# Shaping a minibinder against a COQ10 START domain protein

The target was a coenzyme Q-binding protein COQ10 START domain-containing protein from Bacteroidota.

Target sequence: MIYKLERSQFFKCDLEEAWAFFTDPNNLATITPDTLNFKVLDTFDKPEIYEGMIINYHVTPLLGVRLSWKTRIMEVVPHVSFIDNQEKGPYKLWRHKHEFFAEDGGVRVKDTVQYAMPFGILGAVAHKVIVKKKLREIFDYRQDTLEKILNNPKYD

Starting binder sequence: EEEFKAPLSAATLAELAEYIEEMKELAKKIGLEVRIEESENSITLYLEDNNGEEAGLSIYREDGEWYLYIYSRSGSASFEAFLDEVDQ

Predicted starting complex, target first:
């Protein structure tokens, strides 16, 4: 079973500002709840992502267990879109597409996450009991935090 | 056919036990076969569906440490006759 989470958010900023923020892996922890103990393990000389880039994290996404997460950046179309694909981590599938659209007065950023639970029927039960709600809470936090970071008063 | 094993801290045992109870109750409500096995050193939840797909989750103590173990298996349905039956 493949689940989908979709978010769309408008920011009062230039597309270039949004792109620079979302393509800097050092910004991921700042938009992730502290309760996840999310930590980017790599150090980057140049913060911009590129096609095939590997990013390693520690995170506590399920059942209170700290896990390693390895992401490969894929399908980069500069200033348009990119994909975070899980190479190793707690999901059977995790593919997160970021899309950027210039709109009147700012930029619209769309998140589409396709994910699948491991462990068959146990994974399906765990999704209903806990994972769906936790993912909603994580993305709500991300949305609220991004609202404060990317809405530039000069576009008021 | 998946499996996972990890050590657990004492702080997460109570939380995980609560999740196991919630998963057990939901699994019963949706009609899965559910079995719990408990001992002084372990608690295990087993789930099975109508097609023989099974999965399990254990918290257990070994050599003074607590572990989480999770597995799943494709069901071998007790009735796979449509492909293997040859009637004369």
């Amino acid at each position: 079973m493949i689940y989908k989470l979709e978010r769309s958010q408008f920011f009062k900023c230039d597309l270039e500002e949004a792109w620079a923020f979302f393509t800097d892996p050092n910004n991921l922890a700042t938009i992730t709840p502290d309760t996840l103990n999310f930590k980017v393990l790599d150090t980057f000389d140049k913060p911009e992502i590129y096609e095939g880039m590997i990013i390693n994290y520690h995170v506590t996404p399920l059942l209170g267990v700290r896990l390693s997460w390895k992401t490969r950046i894929m399908e980069v179309v500069p200033h348009v879109s990119f994909i975070d694909n899980q190479e190793k981590g707690p999901y059977k599938l995790w593919r997160h597409k970021h899309e950027f659209f210039a709109e009147d007065g700012g930029v619209r950023v769309k998140d589409t996450v396709q994910y699948a639970m491991p462990f068959g029927i146990l994974g399906a039960v765990a999704h209903k009991v806990i994972v769906k709600k936790k993912l909603r809470e994580i993305f709500d936090y991300r949305q609220d935090t991004l609202e404060k970071i990317l809405n530039n008063p000069k576009y008021d | 056919e998946e499996e996972f094993k990890a050590p657990l801290s004492a702080a997460t045992l109570a939380e995980l036990a609560e999740y196991i109870e919630e998963m057990k109750e939901l699994a019963k409500k949706i009609g899965l076969e559910v079995r719990i096995e408990e001992s002084e050193n372990s608690i295990t939840l087993y789930l099975e569906d109508n097609n023989g797909e099974e999965a399990g989750l254990s918290i257990y103590r070994e050599d003074g440490e607590w572990y989480l173990y999770i597995y799943s298996r494709s069901g071998s349905a007790s009735f796979e006759a449509f492909l293997d039956e040859v009637d004369q």

The target's site was largely hydrophobic. One loop presented Leu62, Leu63 and Val65, beside Leu67 on a strand. Another ran through Pro118, Phe119 and Gly120 into a helical stretch bearing Ile121, Leu122, Val125, Ala126, Lys128, Val129 and Ile130.

All structures and outcomes here were computed predictions, and none came from an experiment.

## Helix 1 and the binder's sheet

Round 1 changed binder Leu26 to Glu in helix 1 and Ser72 to Tyr in strand 5. The leucine had rested against target Val125, Lys128 and Val129, the serine against target Phe119. The modeled complex suggested tighter binding, and this design became the running best. Glu26 kept those neighbors and added a salt bridge to Lys128, Tyr72 also reached target Gly120, and binder Met23 gained target Leu122. Charge pairing plausibly helped, though neither replacement was tested alone.

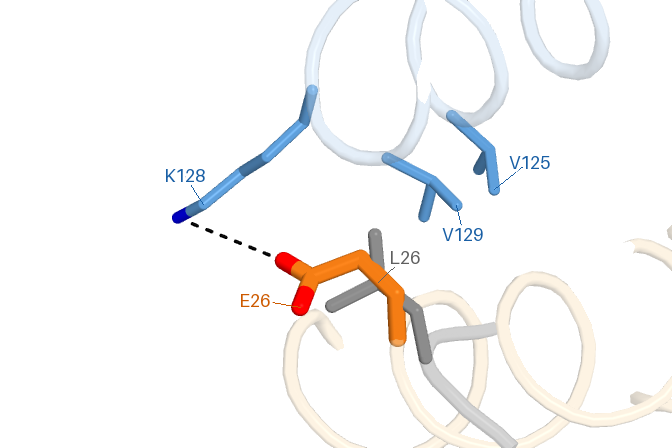
Leu26 to Glu beside target Val125, Lys128 and Val129, with the old side chain gray, the new one orange and target residues blue. Each close-up shows one of several predicted models, with close polar atoms joined by dashes; only those that persist from model to model count as bonds in the text.

Round 2 changed Glu26 to Lys, Leu57 to Phe and Tyr71 to Phe. Glu26 had held the salt bridge, while in the sheet Leu57 had met target Leu122 and Tyr71 had grazed it. The predicted verdict was far weaker binding. No reliable pose emerged, but repulsion between Lys26 and target Lys128 was a likely contributor.

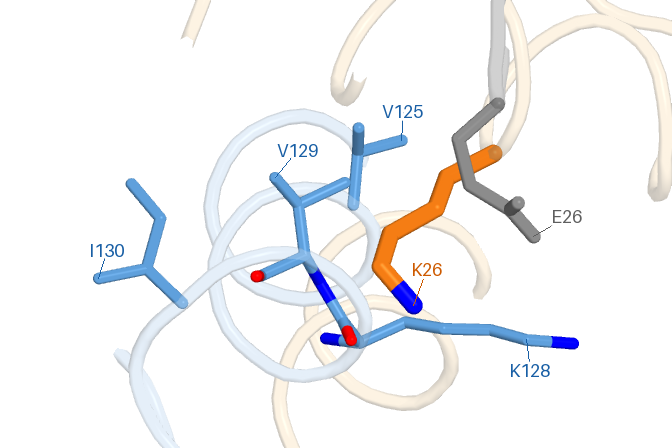
Glu26 to Lys, overlaid on the earlier pose near target Val125, Lys128 and Val129.

Round 3 changed Glu3 to Asp in strand 1 and Ile30 to Phe in helix 1, which had only brushed target Phe119 and Val125, respectively. Predicted binding was essentially unaffected, and neither replacement was kept. Phe30 settled against target Ala124, Val125 and Lys128, and binder Ala27 met Val125, yet the extra contact brought no evident benefit.

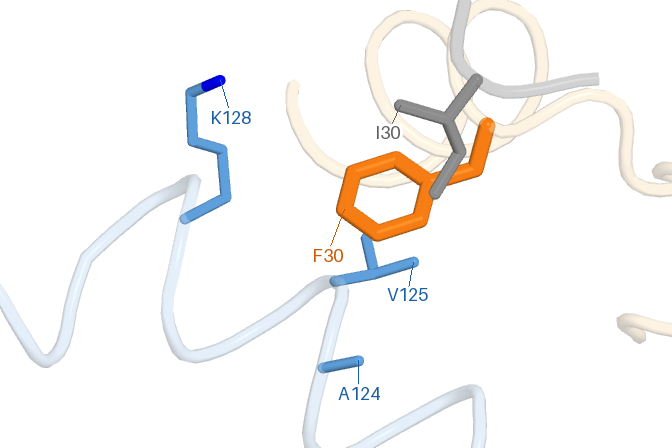
Ile30 to Phe beside target Ala124, Val125 and Lys128.

Round 4 changed Glu3 to Lys, loop residue Leu32 to Met and Tyr71 to Lys. All had touched the target lightly: Glu3 at Phe119, Leu32 at Ile121 and Val125, and Tyr71 at Leu122. With these in place, the binder was predicted to fall far below the running best and could not be docked confidently. Such faint contacts did not explain the loss.

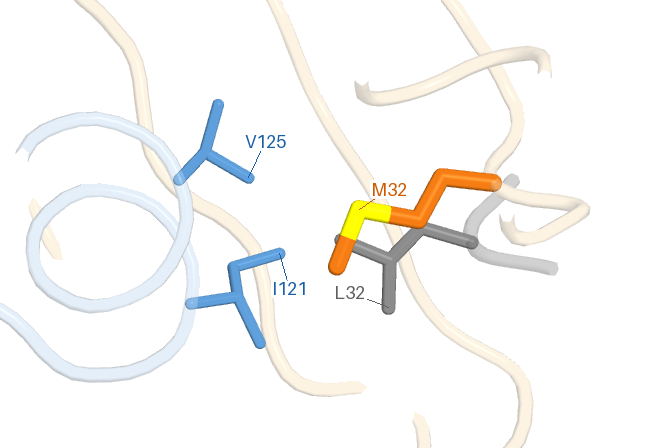
Leu32 to Met near target Ile121 and Val125.

## Around the target's helical stretch

Round 5 changed Ile30 to Lys, Leu47 to Ser and Tyr72 back to Ser. Leu47, in strand 3, had covered target Ile121 and Leu122; Ile30 had grazed target Val125, and Tyr72 had met target Phe119 and Gly120. Modeling suggested much looser binding, with no dependable pose. Since the starting design had accommodated Ser72, lost hydrophobic cover at position 47 seemed a likelier cause.

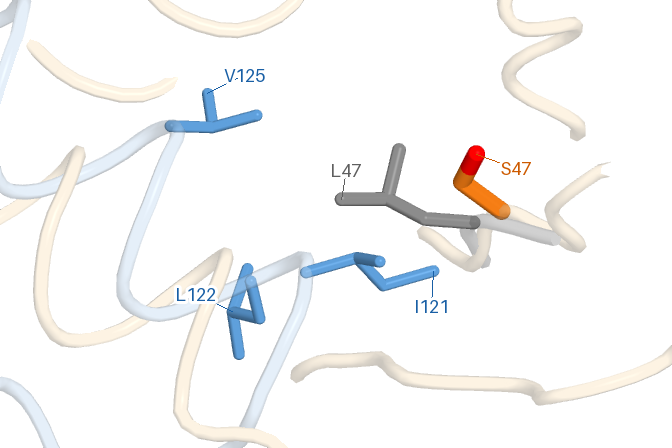
Leu47 to Ser, overlaid on the earlier pose near target Ile121, Leu122 and Val125.

Round 6 changed Leu47 to Ile and, in strand 4, Ala55 to Asn. Both had touched target Leu122, and Leu47 also Ile121. The computed verdict was much worse binding. Each new side chain contacted both target residues, but binder Glu2 lost its hold on target Pro118 and Phe119, including a hydrogen bond to the Phe119 backbone. Altered branching or a polar amide may have unsettled the sheet's fit.

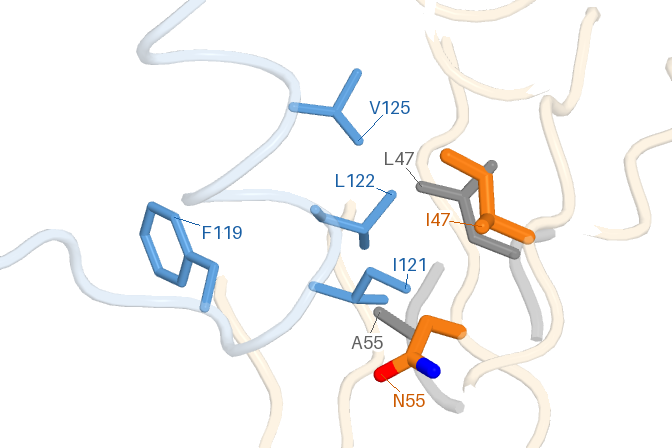
Leu47 to Ile and Ala55 to Asn near target Phe119, Ile121 and Leu122.

Round 7 changed Phe4 to Ile, Ala55 to Leu and Tyr72 to Asp. On the target, Phe4 had spanned Val65, Leu67 and Phe119, Ala55 had met Leu122, and Tyr72 had met Phe119 and Gly120. Predicted binding suffered greatly, and the pose was uncertain. Removing aromatic rings around Phe119, adding charge there or crowding Leu122 could each have contributed.

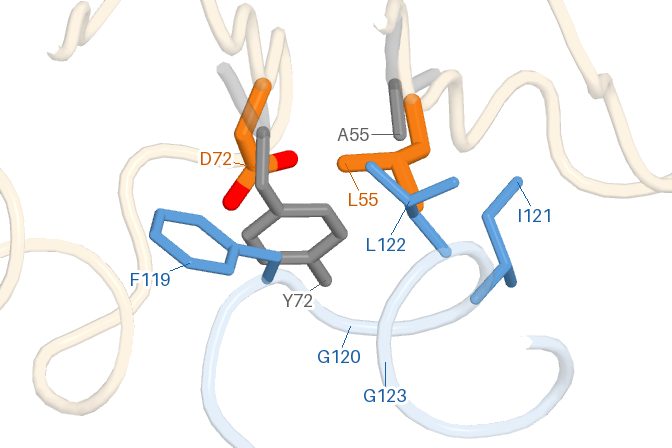
Ala55 to Leu and Tyr72 to Asp, overlaid on the earlier pose near target Phe119, Gly120 and Leu122.

Round 8 changed Glu26 to Trp and Ala55 to Leu, at the binder's contacts with target Lys128 and Leu122, respectively. This binder was predicted to trail the running best badly, and it found no trustworthy pose. Tryptophan could not supply the salt bridge, and the losses accompanying both Asn55 and Leu55 hinted at little spare room there.

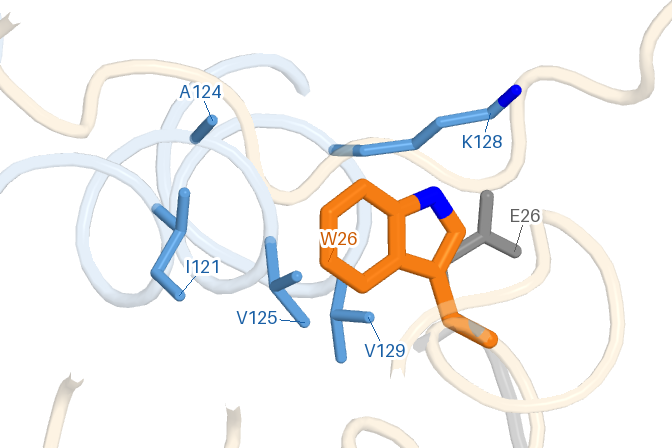
Glu26 to Trp, overlaid on the earlier pose near target Val125, Lys128 and Val129.

## The target's Leu63 loop and the binder's strands

Round 9 changed Phe4 to Leu and Ala6 to Phe in strand 1. Both had touched target Val65, and Phe4 also Leu67 and Phe119. The modeled complex suggested looser binding. Leu4 retained only Phe119, while Phe6 still reached only Val65. Binder Glu2 and Glu26 also lost target Pro118 and Val125, respectively. A ring at position 6 apparently could not replace the reach of Phe4.

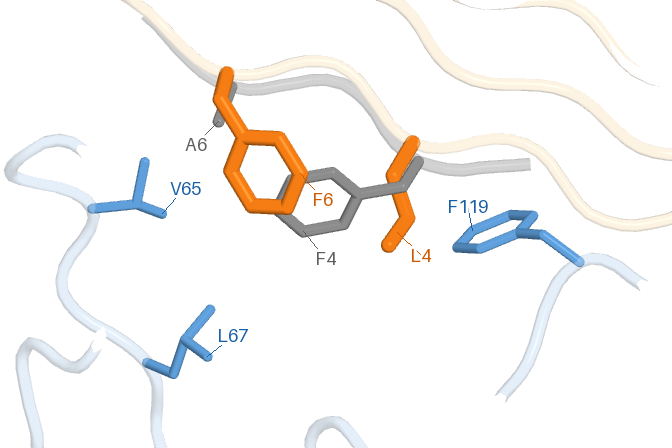
Phe4 to Leu and Ala6 to Phe beside target Val65, Leu67 and Phe119.

Round 10 changed Glu3 to Pro, Tyr19 to Glu and Tyr71 to Ala. Tyr19, in helix 1, had nestled among target Leu62, Leu63 and Ile130; the others had made only glancing contact. The predicted verdict was far poorer binding, without a reliable pose. Charge in that greasy patch was a plausible cause, as was proline disrupting strand 1.

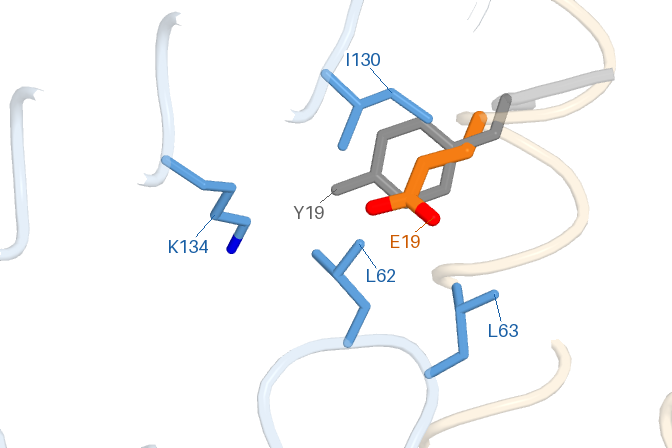
Tyr19 to Glu near target Leu62, Leu63 and Ile130.

Round 11 changed Glu3 to Lys and Leu57 to Phe. Glu3 had skimmed target Phe119, and Leu57 had pressed against target Leu122. Predicted binding suffered. Lys3 made no lasting contact, Phe57 only grazed Leu122, and binder Met23 lost it. Despite new contacts at target Ile121, the rigid ring may have spoiled the fit around Leu122, although the charge reversal could also have mattered.

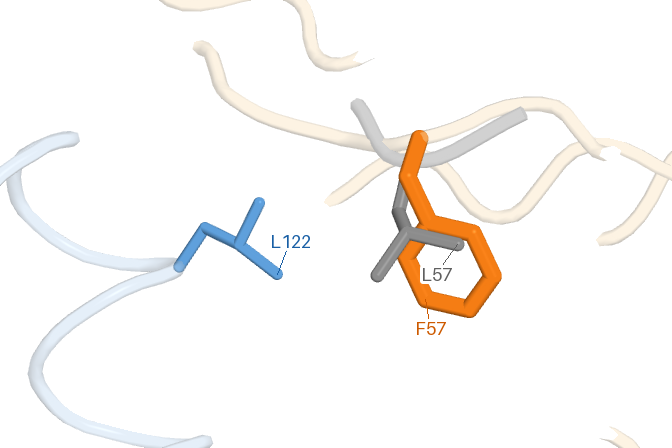
Leu57 to Phe beside target Leu122.

Round 12 changed Ser9 to Thr in a loop, Leu16 to Ala in helix 1 and Asp87 to His in helix 2. Only Leu16 had consistently touched the target, at Leu63. With these in place, the binder was predicted to outbind the running best, and all three were carried forward. Ala16 still met Leu63, while Thr9 and His87 had no steady partners. A smaller side chain may have seated the target loop more comfortably, but the contacts did not establish why.

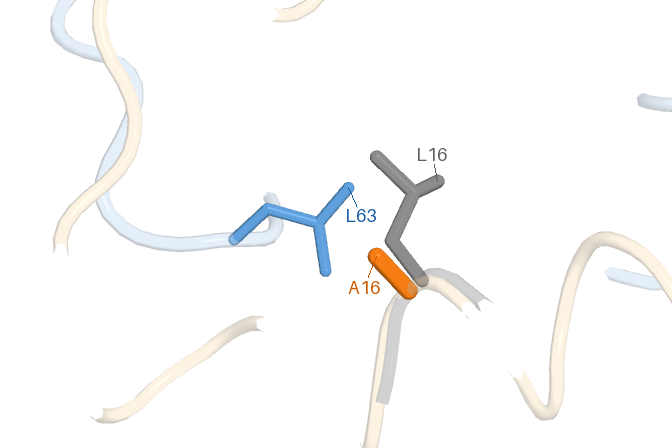
Leu16 to Ala beside target Leu63.

Round 13 changed Ala10 to Pro, Tyr19 to Ile and Leu83 to Ala in the binder's helices. Only Tyr19 had steadily engaged the target, at Leu62, Leu63 and Ile130. Modeling suggested little change in binding, so the running best stood. Ile19 kept the same partners, implying that hydrophobic bulk mattered more here than a ring or hydroxyl.

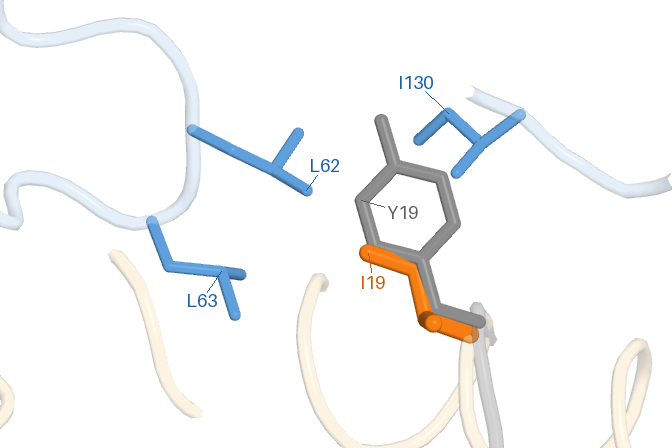
Tyr19 to Ile beside target Leu62, Leu63 and Ile130.

## The sheet over target Phe119 and Ile121

Round 14 changed Glu53 to Leu, Glu54 to Tyr and Gly56 to Asp in strand 4. Glu53 had leaned on target Ile121, Glu54 had brushed it, and Gly56 had brushed target Leu122. The computed verdict was much weaker binding. None of the new residues held contact, and the binder shifted, losing the Glu2 hydrogen bond and the Phe4 contact with target Leu67. Aspartate's added size and charge near Leu122 may have contributed.

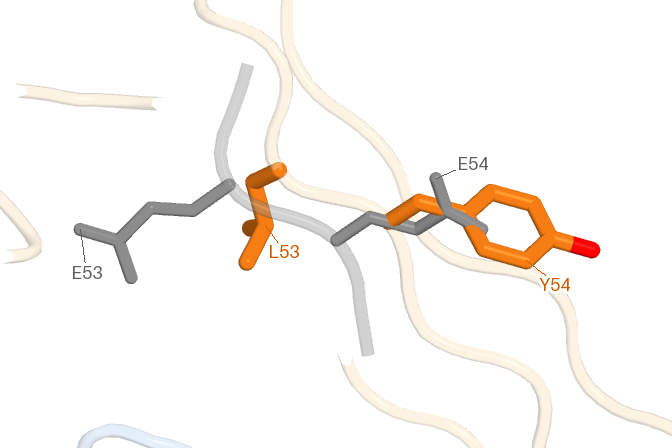
Glu53 to Leu and Glu54 to Tyr, with the old binder overlaid on the new pose and no target residue near enough to draw.

Round 15 changed Glu2 to Ile, Phe4 to Tyr and Leu47 to Glu. On the target, Glu2 had held Pro118 and Phe119, Phe4 had spanned Val65, Leu67 and Phe119, and Leu47 had covered Ile121 and Leu122. Predicted binding suffered severely. In a shifted pose, Ile2 lost contact, Tyr4 kept only Val65, and Glu47 hydrogen-bonded to the backbone of Ile121 and Leu122. Those bonds apparently did not repay the lost packing.

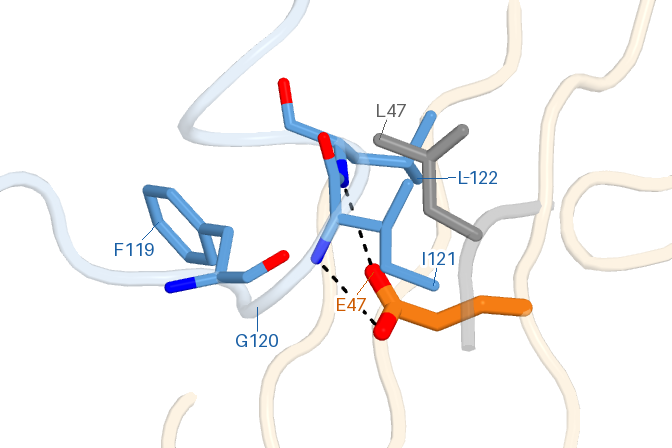
Leu47 to Glu near target Gly120, Ile121 and Leu122, with the old binder overlaid on the new pose.

Round 16 changed Pro7 to Val, Glu54 to Tyr and Tyr72 to Ala. The first two had grazed target Val65 and Ile121, respectively, and Tyr72 had met target Phe119 and Gly120. The binder was predicted to roughly match the running best and was not kept. Val7 and Tyr54 remained peripheral, and Ala72 retained Phe119, suggesting that the ring and its Gly120 contact were dispensable.

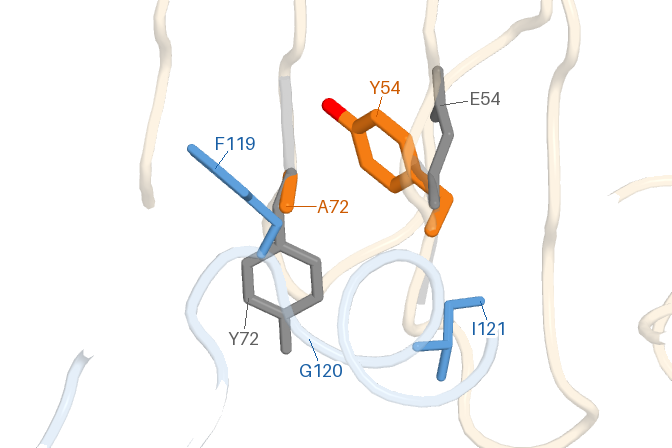
Tyr72 to Ala and Glu54 to Tyr near target Phe119, Gly120 and Ile121.

## The whole interface

The best design came from round 12 and carried Thr9, Ala16, Glu26, Tyr72 and His87. It was predicted to bind far better than the start, with a confidently modeled interface.

Final binder sequence: EEEFKAPLTAATLAEAAEYIEEMKEEAKKIGLEVRIEESENSITLYLEDNNGEEAGLSIYREDGEWYLYIYYRSGSASFEAFLDEVHQ

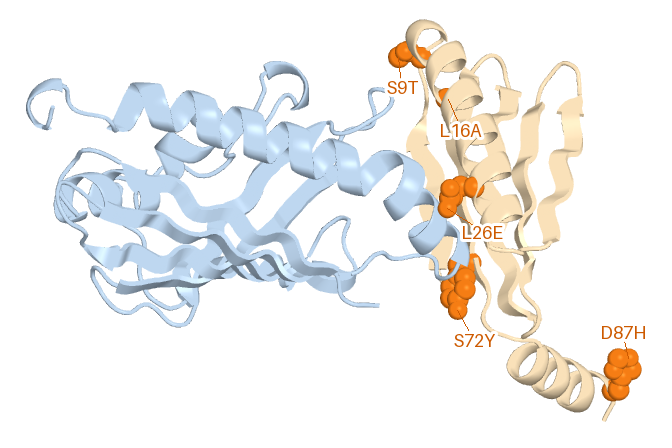
The final complex, with the target pale blue, the binder pale orange and side chains that differ from the start as orange spheres.

The predictions favored a closely fitted hydrophobic face. In the binder's sheet, that meant Phe4 across target Val65, Leu67 and Phe119, with aliphatic Leu47 and Leu57 and small Ala55 around target Leu122. Position 72 accepted tyrosine or alanine. In helix 1, small Ala16 and tyrosine or isoleucine at 19 suited the target's Leu63 loop. Binder Met23 and Ile70 added hydrophobic contact but were never varied.

The favored polar anchors were binder Glu2, at the target's Phe119 backbone, and Glu26, opposite target Lys128. Although replacements always came in groups, the predictions argued against charge at binder positions 19 and 56, polar residues at 47, extra bulk at 55 and 57, aliphatic substitutes for Phe4, lysine at 3, and lysine or tryptophan at 26.